Q: What surface of the target, ribosome-associated translation inhibitor RaiA, does this antibody Fv cover?

Target: MQIDIQARDFTLTEGLRAHVERRLRFALTRYRDCVRRITVRLADVNGPRRGADKRCLLQLRLNGLPDIIVEDIEADLYVAVDRAVSRARRTVERYQQRRRNPLNHPFQQGSDDWV

Starting design: VH: QVQLQESGPGLVKPSETLSLTCTVSGFSVSDYDLHWVRQAPGKGLEWLGVIDTNGYTDYNTPFTSRLTISVDTSKNQFSLKLSSVTAADTAVYYCAREDHSALDHWGQGTLVTVSS VL: EIVLTQSPDFQSVTPKEKVTITCRASQSLHDFLHWYQQKPDQSPKLLIKQASELESGIPSRFSGSGSGTDFTLTINSLEAEDAATYYCQQSVSYPYTFGQGTKLEIK

Predicted complex (target, then binder):
């Protein structure tokens, strides 16, 4: 499960990067057989104005399923990340529930740790 | 100095297999998603498929039965094979690298003509 | 499959004028929309990524805007070297798709 983190109009600190990776891995590791890549786009969408102006956009590329895009905008970027990750996990769960032929042909079955 | 360069036969007979190789420098083929795109003469761009950093492939719907994209990490190359070609497969073929969701570097393109 | 429709298909323009090209998507792309320039007999070149981010080395007269389904590429004060075909492309989902292209010619 590859994670690509991008920031627009602010610096991506190591602390923020580590938080995003930890939250994604904690929420999505049980689905690593179908989640191939996660793109995270972090942005300040309204400039220095107060209020909900920190965006977290997640794109999940899935094996054999349509891609998932979720977005959350909050005053606190860490909150935006946490909520976007929760939305992504729930969407993956819904896709798995609707699949008639689930991933019984897994791309990886524990040969290497998928993290 | 990221560079991509397509190579392969410029002329292919109908029903045969079109085979192209993209040789890259300035980056490793194992670190980026790698794409093939083609352009028929006088036409627009058509996405063919991708091979990701884990070796998984996705192909455009019309090509799912005929197209194979593969990577050779030891040669820093990736390849396209398109079987059962017709005149409709005559096009300029491009290899491209994806970085941060965009196709940021492209090869020069190579014209492949399908003709008897 | 996501369809991208560009407007106009063709435009003949005078140097130093402002040019606007639009791209409409059949579903929301958020900001996963990119613009490419293709000059005659050349490969495409990335101009704008993620709707509005100018690629390194691209002149500042190029700009992009939009999100969701409606996107715009703007060239402020057109130069003769900008005669090319312009494509939008989405990276929301496979298959990746391109707009049909907009050809700009200089008068």

A: It covers a face of strands rich in arginine, with a hydrophobic patch at Leu57 and Ile69. All structures and binding effects here are predictions, not measurements. Numbering is sequential along each chain, and residues not marked heavy-chain or light-chain are the target's.

Q: Light-chain Phe32 rests against Arg41, Leu57, Gln59 and Ile69. What is the expected outcome of F32W?

A: Probably much weaker binding. No reliable pose emerges, so the larger ring may not fit this site.

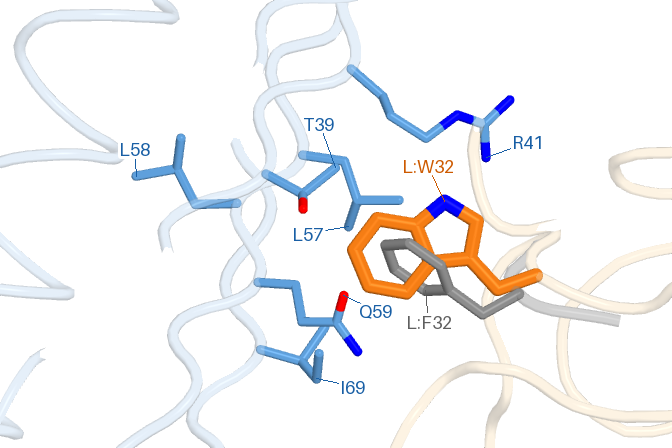
Light-chain F32W (old side chain gray, new orange) among target residues (blue) including Arg41, Leu57, Gln59 and Ile69. Dashes in these pictures mark polar contacts in a single prediction; the description keeps to bonds found in a majority of the models.

Q: Light-chain Tyr96 lies against Arg61 and hydrogen-bonds to it. Does Y96M bind more poorly, as my colleague thinks?

A: Yes, it is predicted to bind far more poorly, with no dependable pose. Methionine lacks the ring and hydroxyl that probably hold Arg61.

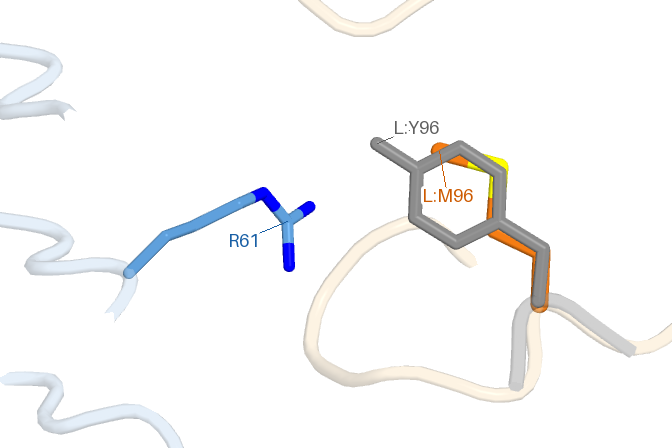
Light-chain Y96M beside target Arg61.

Q: Heavy-chain Thr53 touches and hydrogen-bonds to Gln2, while light-chain Ser91 makes backbone hydrogen bonds to Gln59 and Arg61. How does heavy-chain T53H + light-chain S91T rank?

A: Above the start in predicted binding, making it the best design so far. The contacts are unchanged and do not explain the gain, and neither change can take the credit alone.

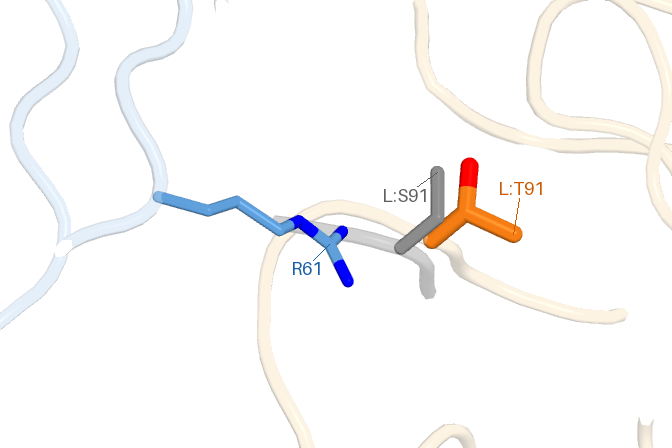
Light-chain S91T beside target Arg61.

Q: Heavy-chain Asp31 only grazes Gln2. What does D31I do to affinity?

A: It lowers predicted affinity sharply and leaves the pose uncertain. So slight a contact cannot explain that, though aspartate may support the loop's shape.

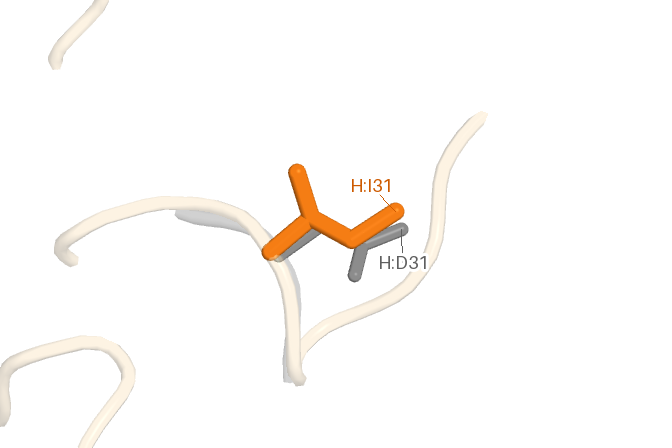
Heavy-chain D31I, with no target residue near enough to draw.

Q: Heavy-chain His53 touches and hydrogen-bonds to Gln2. Light-chain Val92 meets Ile69 and makes a backbone hydrogen bond to Gln59. What happens with heavy-chain H53Q + light-chain V92H?

A: Modelled binding weakens. Both positions keep their contacts and light-chain Glu53 now leans on Arg8, so neither the cause nor the responsible change is clear.

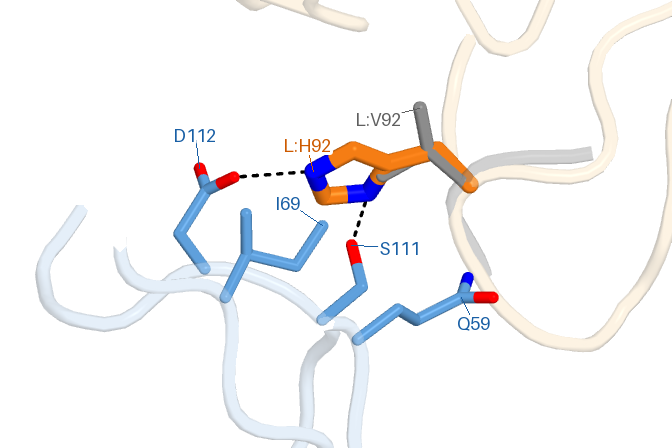
Light-chain V92H with target Gln59, Ile69, Ser111 and Asp112.

Q: Heavy-chain Asp52 forms a salt bridge with Arg36. What should I expect from D52W?

A: Probably diminished binding. Tryptophan lies against Arg36, Arg37 and Arg61 but gives up the bridge. Heavy-chain Tyr56, Glu98 and His100 also lose their respective contacts with target Asn63, Arg37 and Asp4. Bulk seems a poor substitute for charge here.

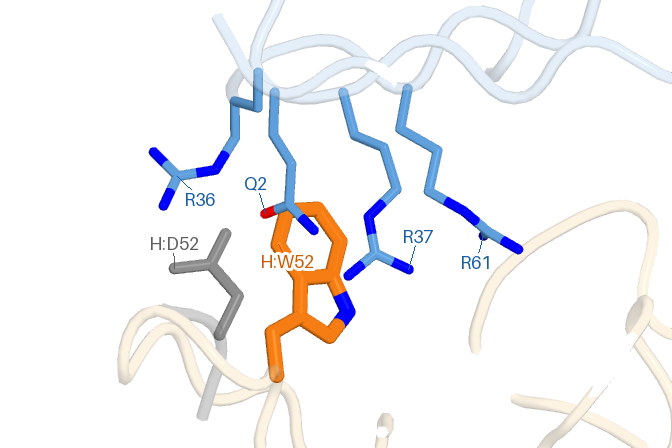
Heavy-chain D52W with target Gln2, Arg36, Arg37 and Arg61.

Q: Light-chain Tyr94 flanks Arg61 and hydrogen-bonds to it. My colleague expects Y94V to weaken binding. Do you agree?

A: Yes, the predicted loss is large, and no convincing pose remains. Valine is probably too short to hold Arg61, and it has no hydroxyl.

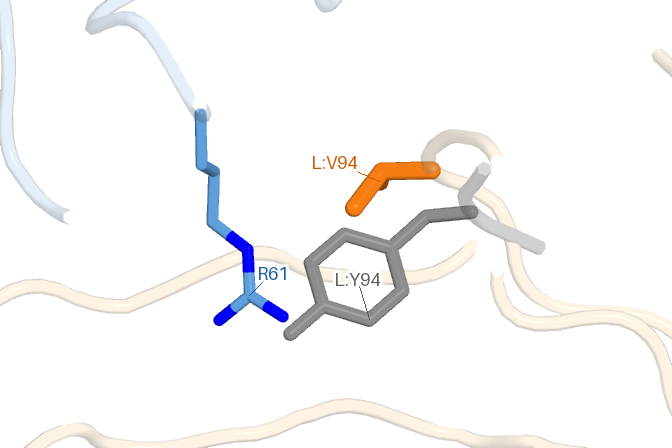
Light-chain Y94V beside target Arg61.

Q: Heavy-chain Glu98 forms a salt bridge with Arg37. Where does E98Q rank?

A: Below the best design so far in computed binding. Glutamine hardly reaches Arg37, suggesting that the charge matters. Heavy-chain His100 gains a backbone hydrogen bond to Arg37, but heavy-chain Tyr56 loses its packing against Asn63, as does light-chain Tyr96 against Arg61.

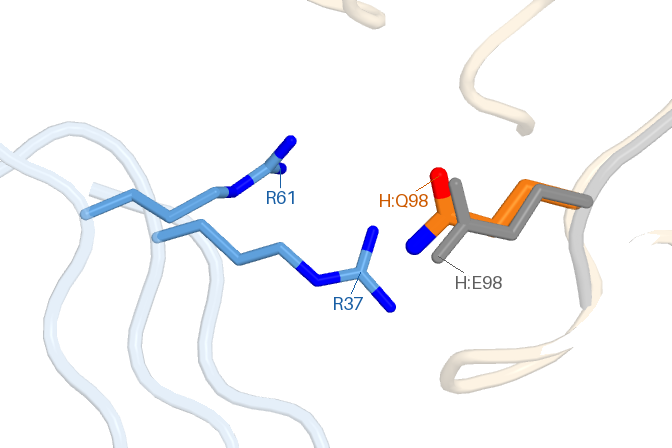
Heavy-chain E98Q with target Arg37 and Arg61.

Q: Light-chain Tyr96 holds Arg61 through packing and a hydrogen bond. What does Y96W do to affinity?

A: It lowers predicted affinity. Tryptophan only brushes Arg61, although heavy-chain Asp33 and Glu98 gain salt bridges to that arginine. Together with the methionine mutant, this suggests a need for tyrosine's particular shape and hydroxyl.

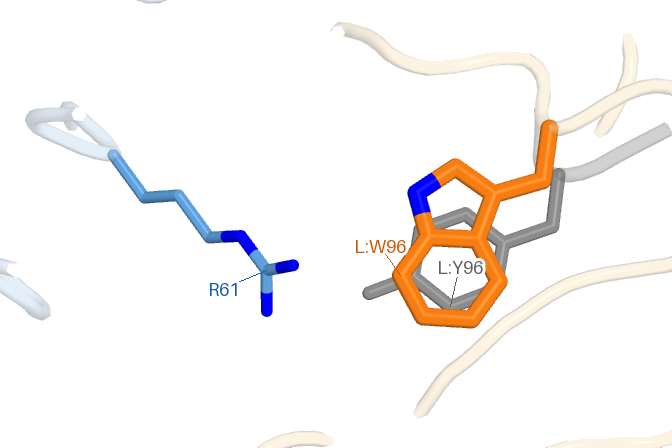
Light-chain Y96W beside target Arg61.

Q: Light-chain Thr91 makes backbone hydrogen bonds to Gln59 and Arg61. What happens if we go with T91N?

A: Predicted binding gets much weaker, with no trustworthy pose. Serine and threonine both fit, so asparagine's larger amide may displace the backbone.

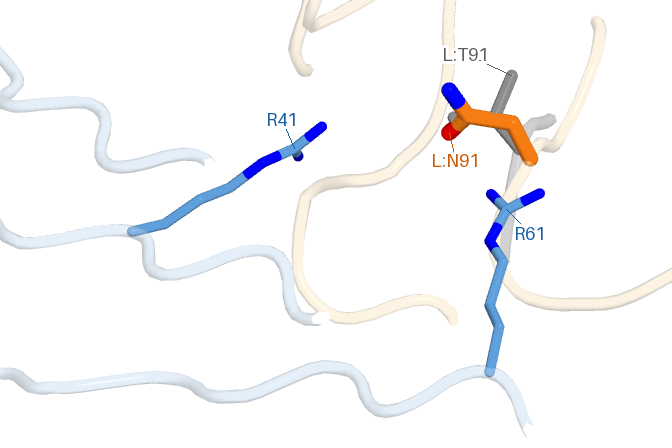
Light-chain T91N with target Arg41 and Arg61.

Q: Light-chain Ser52 hydrogen-bonds to Arg8. What is the expected outcome of S52D?

A: Probably improved binding, and this mutant becomes the best design so far. Aspartate forms a salt bridge with Arg8, and the added charge attraction likely accounts for the gain.

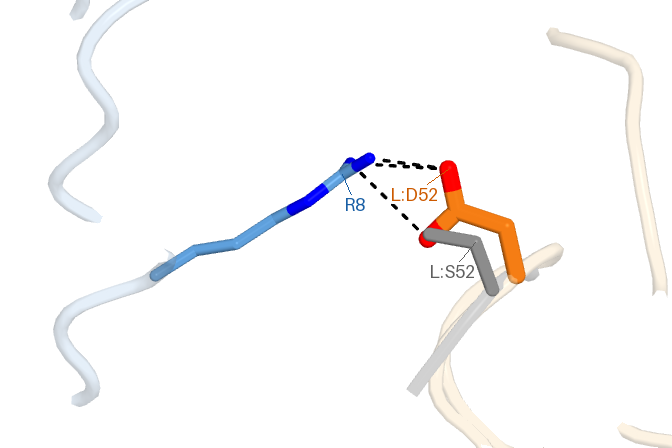
Light-chain S52D beside target Arg8.

Q: Heavy-chain His53 sits against Gln2 and hydrogen-bonds to it. Is my colleague right that H53E binds more poorly?

A: Yes, far more poorly in the prediction, which finds no reliable pose. Threonine, histidine and glutamine all keep the Gln2 contact, so negative charge may be unwelcome here despite the nearby arginines.

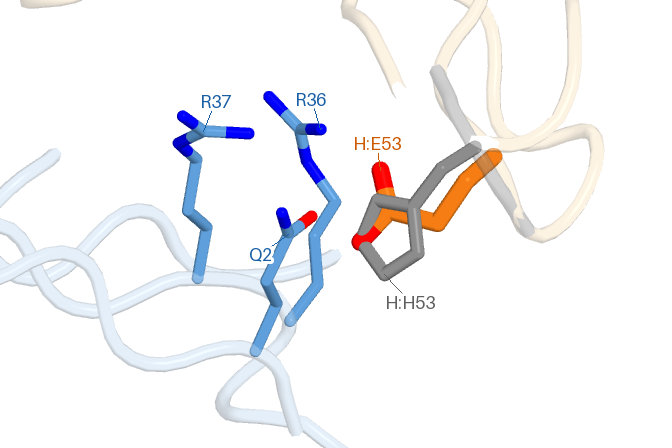
Heavy-chain H53E with target Gln2, Arg36 and Arg37.

Q: Heavy-chain His100 hydrogen-bonds to Asp4 and rests on Gln6. How should H100K be ranked?

A: Far below the best design so far in predicted binding. Lysine keeps the Gln6 contact but loses the bond to Asp4, while light-chain Glu53 gains a salt bridge with Arg8. Engaging Asp4 apparently depends more on geometry than on positive charge.

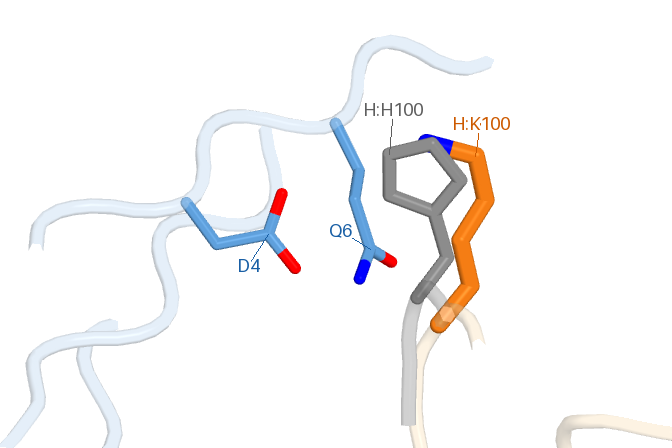
Heavy-chain H100K with target Asp4 and Gln6.

Q: Light-chain Asp31 lies against Arg41 and forms salt bridges with it and Arg55. What does D31E do to affinity?

A: It raises computed affinity, and the change is carried forward. Glutamate makes the same contacts, so they leave the gain unexplained. Its extra reach may allow better bridge geometry.

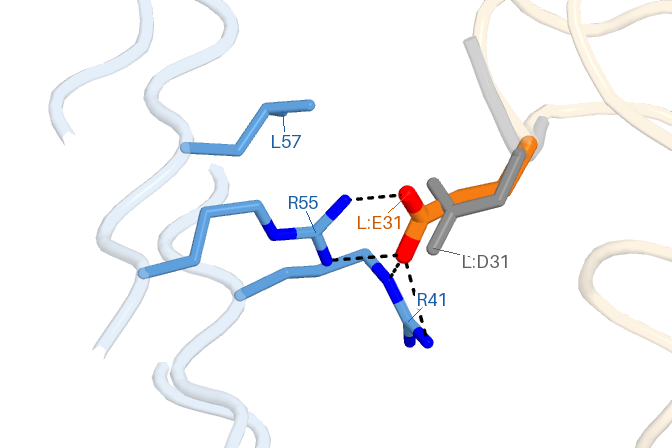
Light-chain D31E with target Arg41, Arg55 and Leu57.

Q: Light-chain Gln50 hydrogen-bonds to Gln6 and touches Arg41. What happens with Q50Y?

A: Predicted binding is roughly unchanged, so glutamine stays. Tyrosine preserves both contacts and adds packing against Gln6, apparently to little benefit.

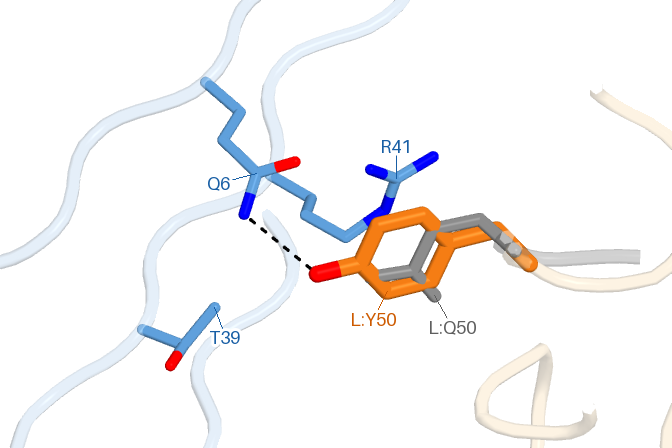
Light-chain Q50Y with target Gln6, Thr39 and Arg41.

Q: Light-chain Asp52 pairs with Arg8, and light-chain Tyr94 touches and hydrogen-bonds to Arg61. What is expected of light-chain D52A + Y94H?

A: Probably greatly diminished binding. Alanine scarcely meets Arg8, and histidine leaves Arg61 and merely grazes Arg36. Heavy-chain Asp58 loses its bridge to Arg36, light-chain Gln50 its bond to Gln6, and light-chain Val92 its backbone bond to Arg61.

In exchange, heavy-chain Asp52 settles against Arg36, and light-chain Glu31 bridges to Arg8 and touches Leu57. The losses seem to dominate, but the effects of the two changes cannot be separated.

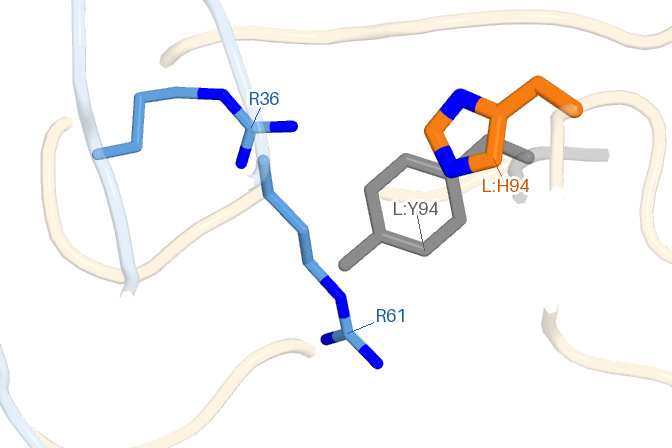
Light-chain Y94H with target Arg36 and Arg61.

Q: Which design is best overall?

A: The one carrying heavy-chain T53H and light-chain D31E + S52D + S91T. It is predicted to bind far better than the start, with a confidently modelled interface.

Final design: VH: QVQLQESGPGLVKPSETLSLTCTVSGFSVSDYDLHWVRQAPGKGLEWLGVIDHNGYTDYNTPFTSRLTISVDTSKNQFSLKLSSVTAADTAVYYCAREDHSALDHWGQGTLVTVSS VL: EIVLTQSPDFQSVTPKEKVTITCRASQSLHEFLHWYQQKPDQSPKLLIKQADELESGIPSRFSGSGSGTDFTLTINSLEAEDAATYYCQQTVSYPYTFGQGTKLEIK

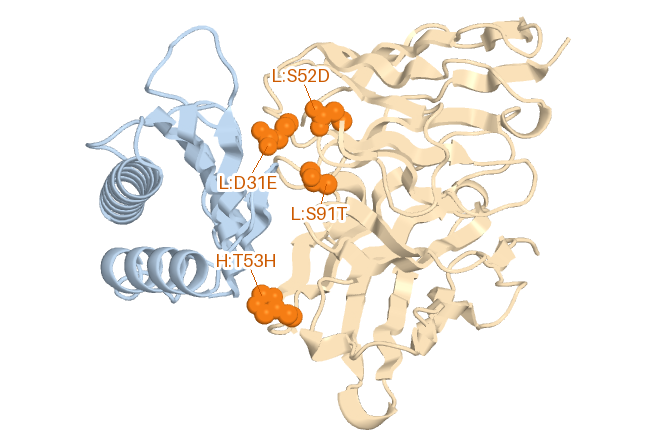
The whole final complex, with the target pale blue, the binder pale orange and side chains that differ from the start as orange spheres.

Q: What does this target want from a binder?

A: The predictions favor well-placed acids facing its arginines. Heavy-chain Asp33 and Glu98 meet target Arg37, and heavy-chain Asp52 and Asp58 meet target Arg36. Light-chain Glu31 pairs with Arg41 and Arg55, light-chain Asp52 with Arg8, and light-chain Glu53 with Arg41.

They also favor specific rings: light-chain Phe32 on the hydrophobic patch, light-chain Tyr94 and Tyr96 around target Arg61, and heavy-chain His100 at Asp4. Heavy-chain His53 and light-chain Thr91 are favored as a pair, while light-chain position 50 accepts glutamine or tyrosine.

They argue against swapping those rings, even for larger ones, and against neutralizing the acids, including heavy-chain Asp31 at the edge. Asparagine at light-chain position 91 and glutamate at heavy-chain position 53 are also disfavored.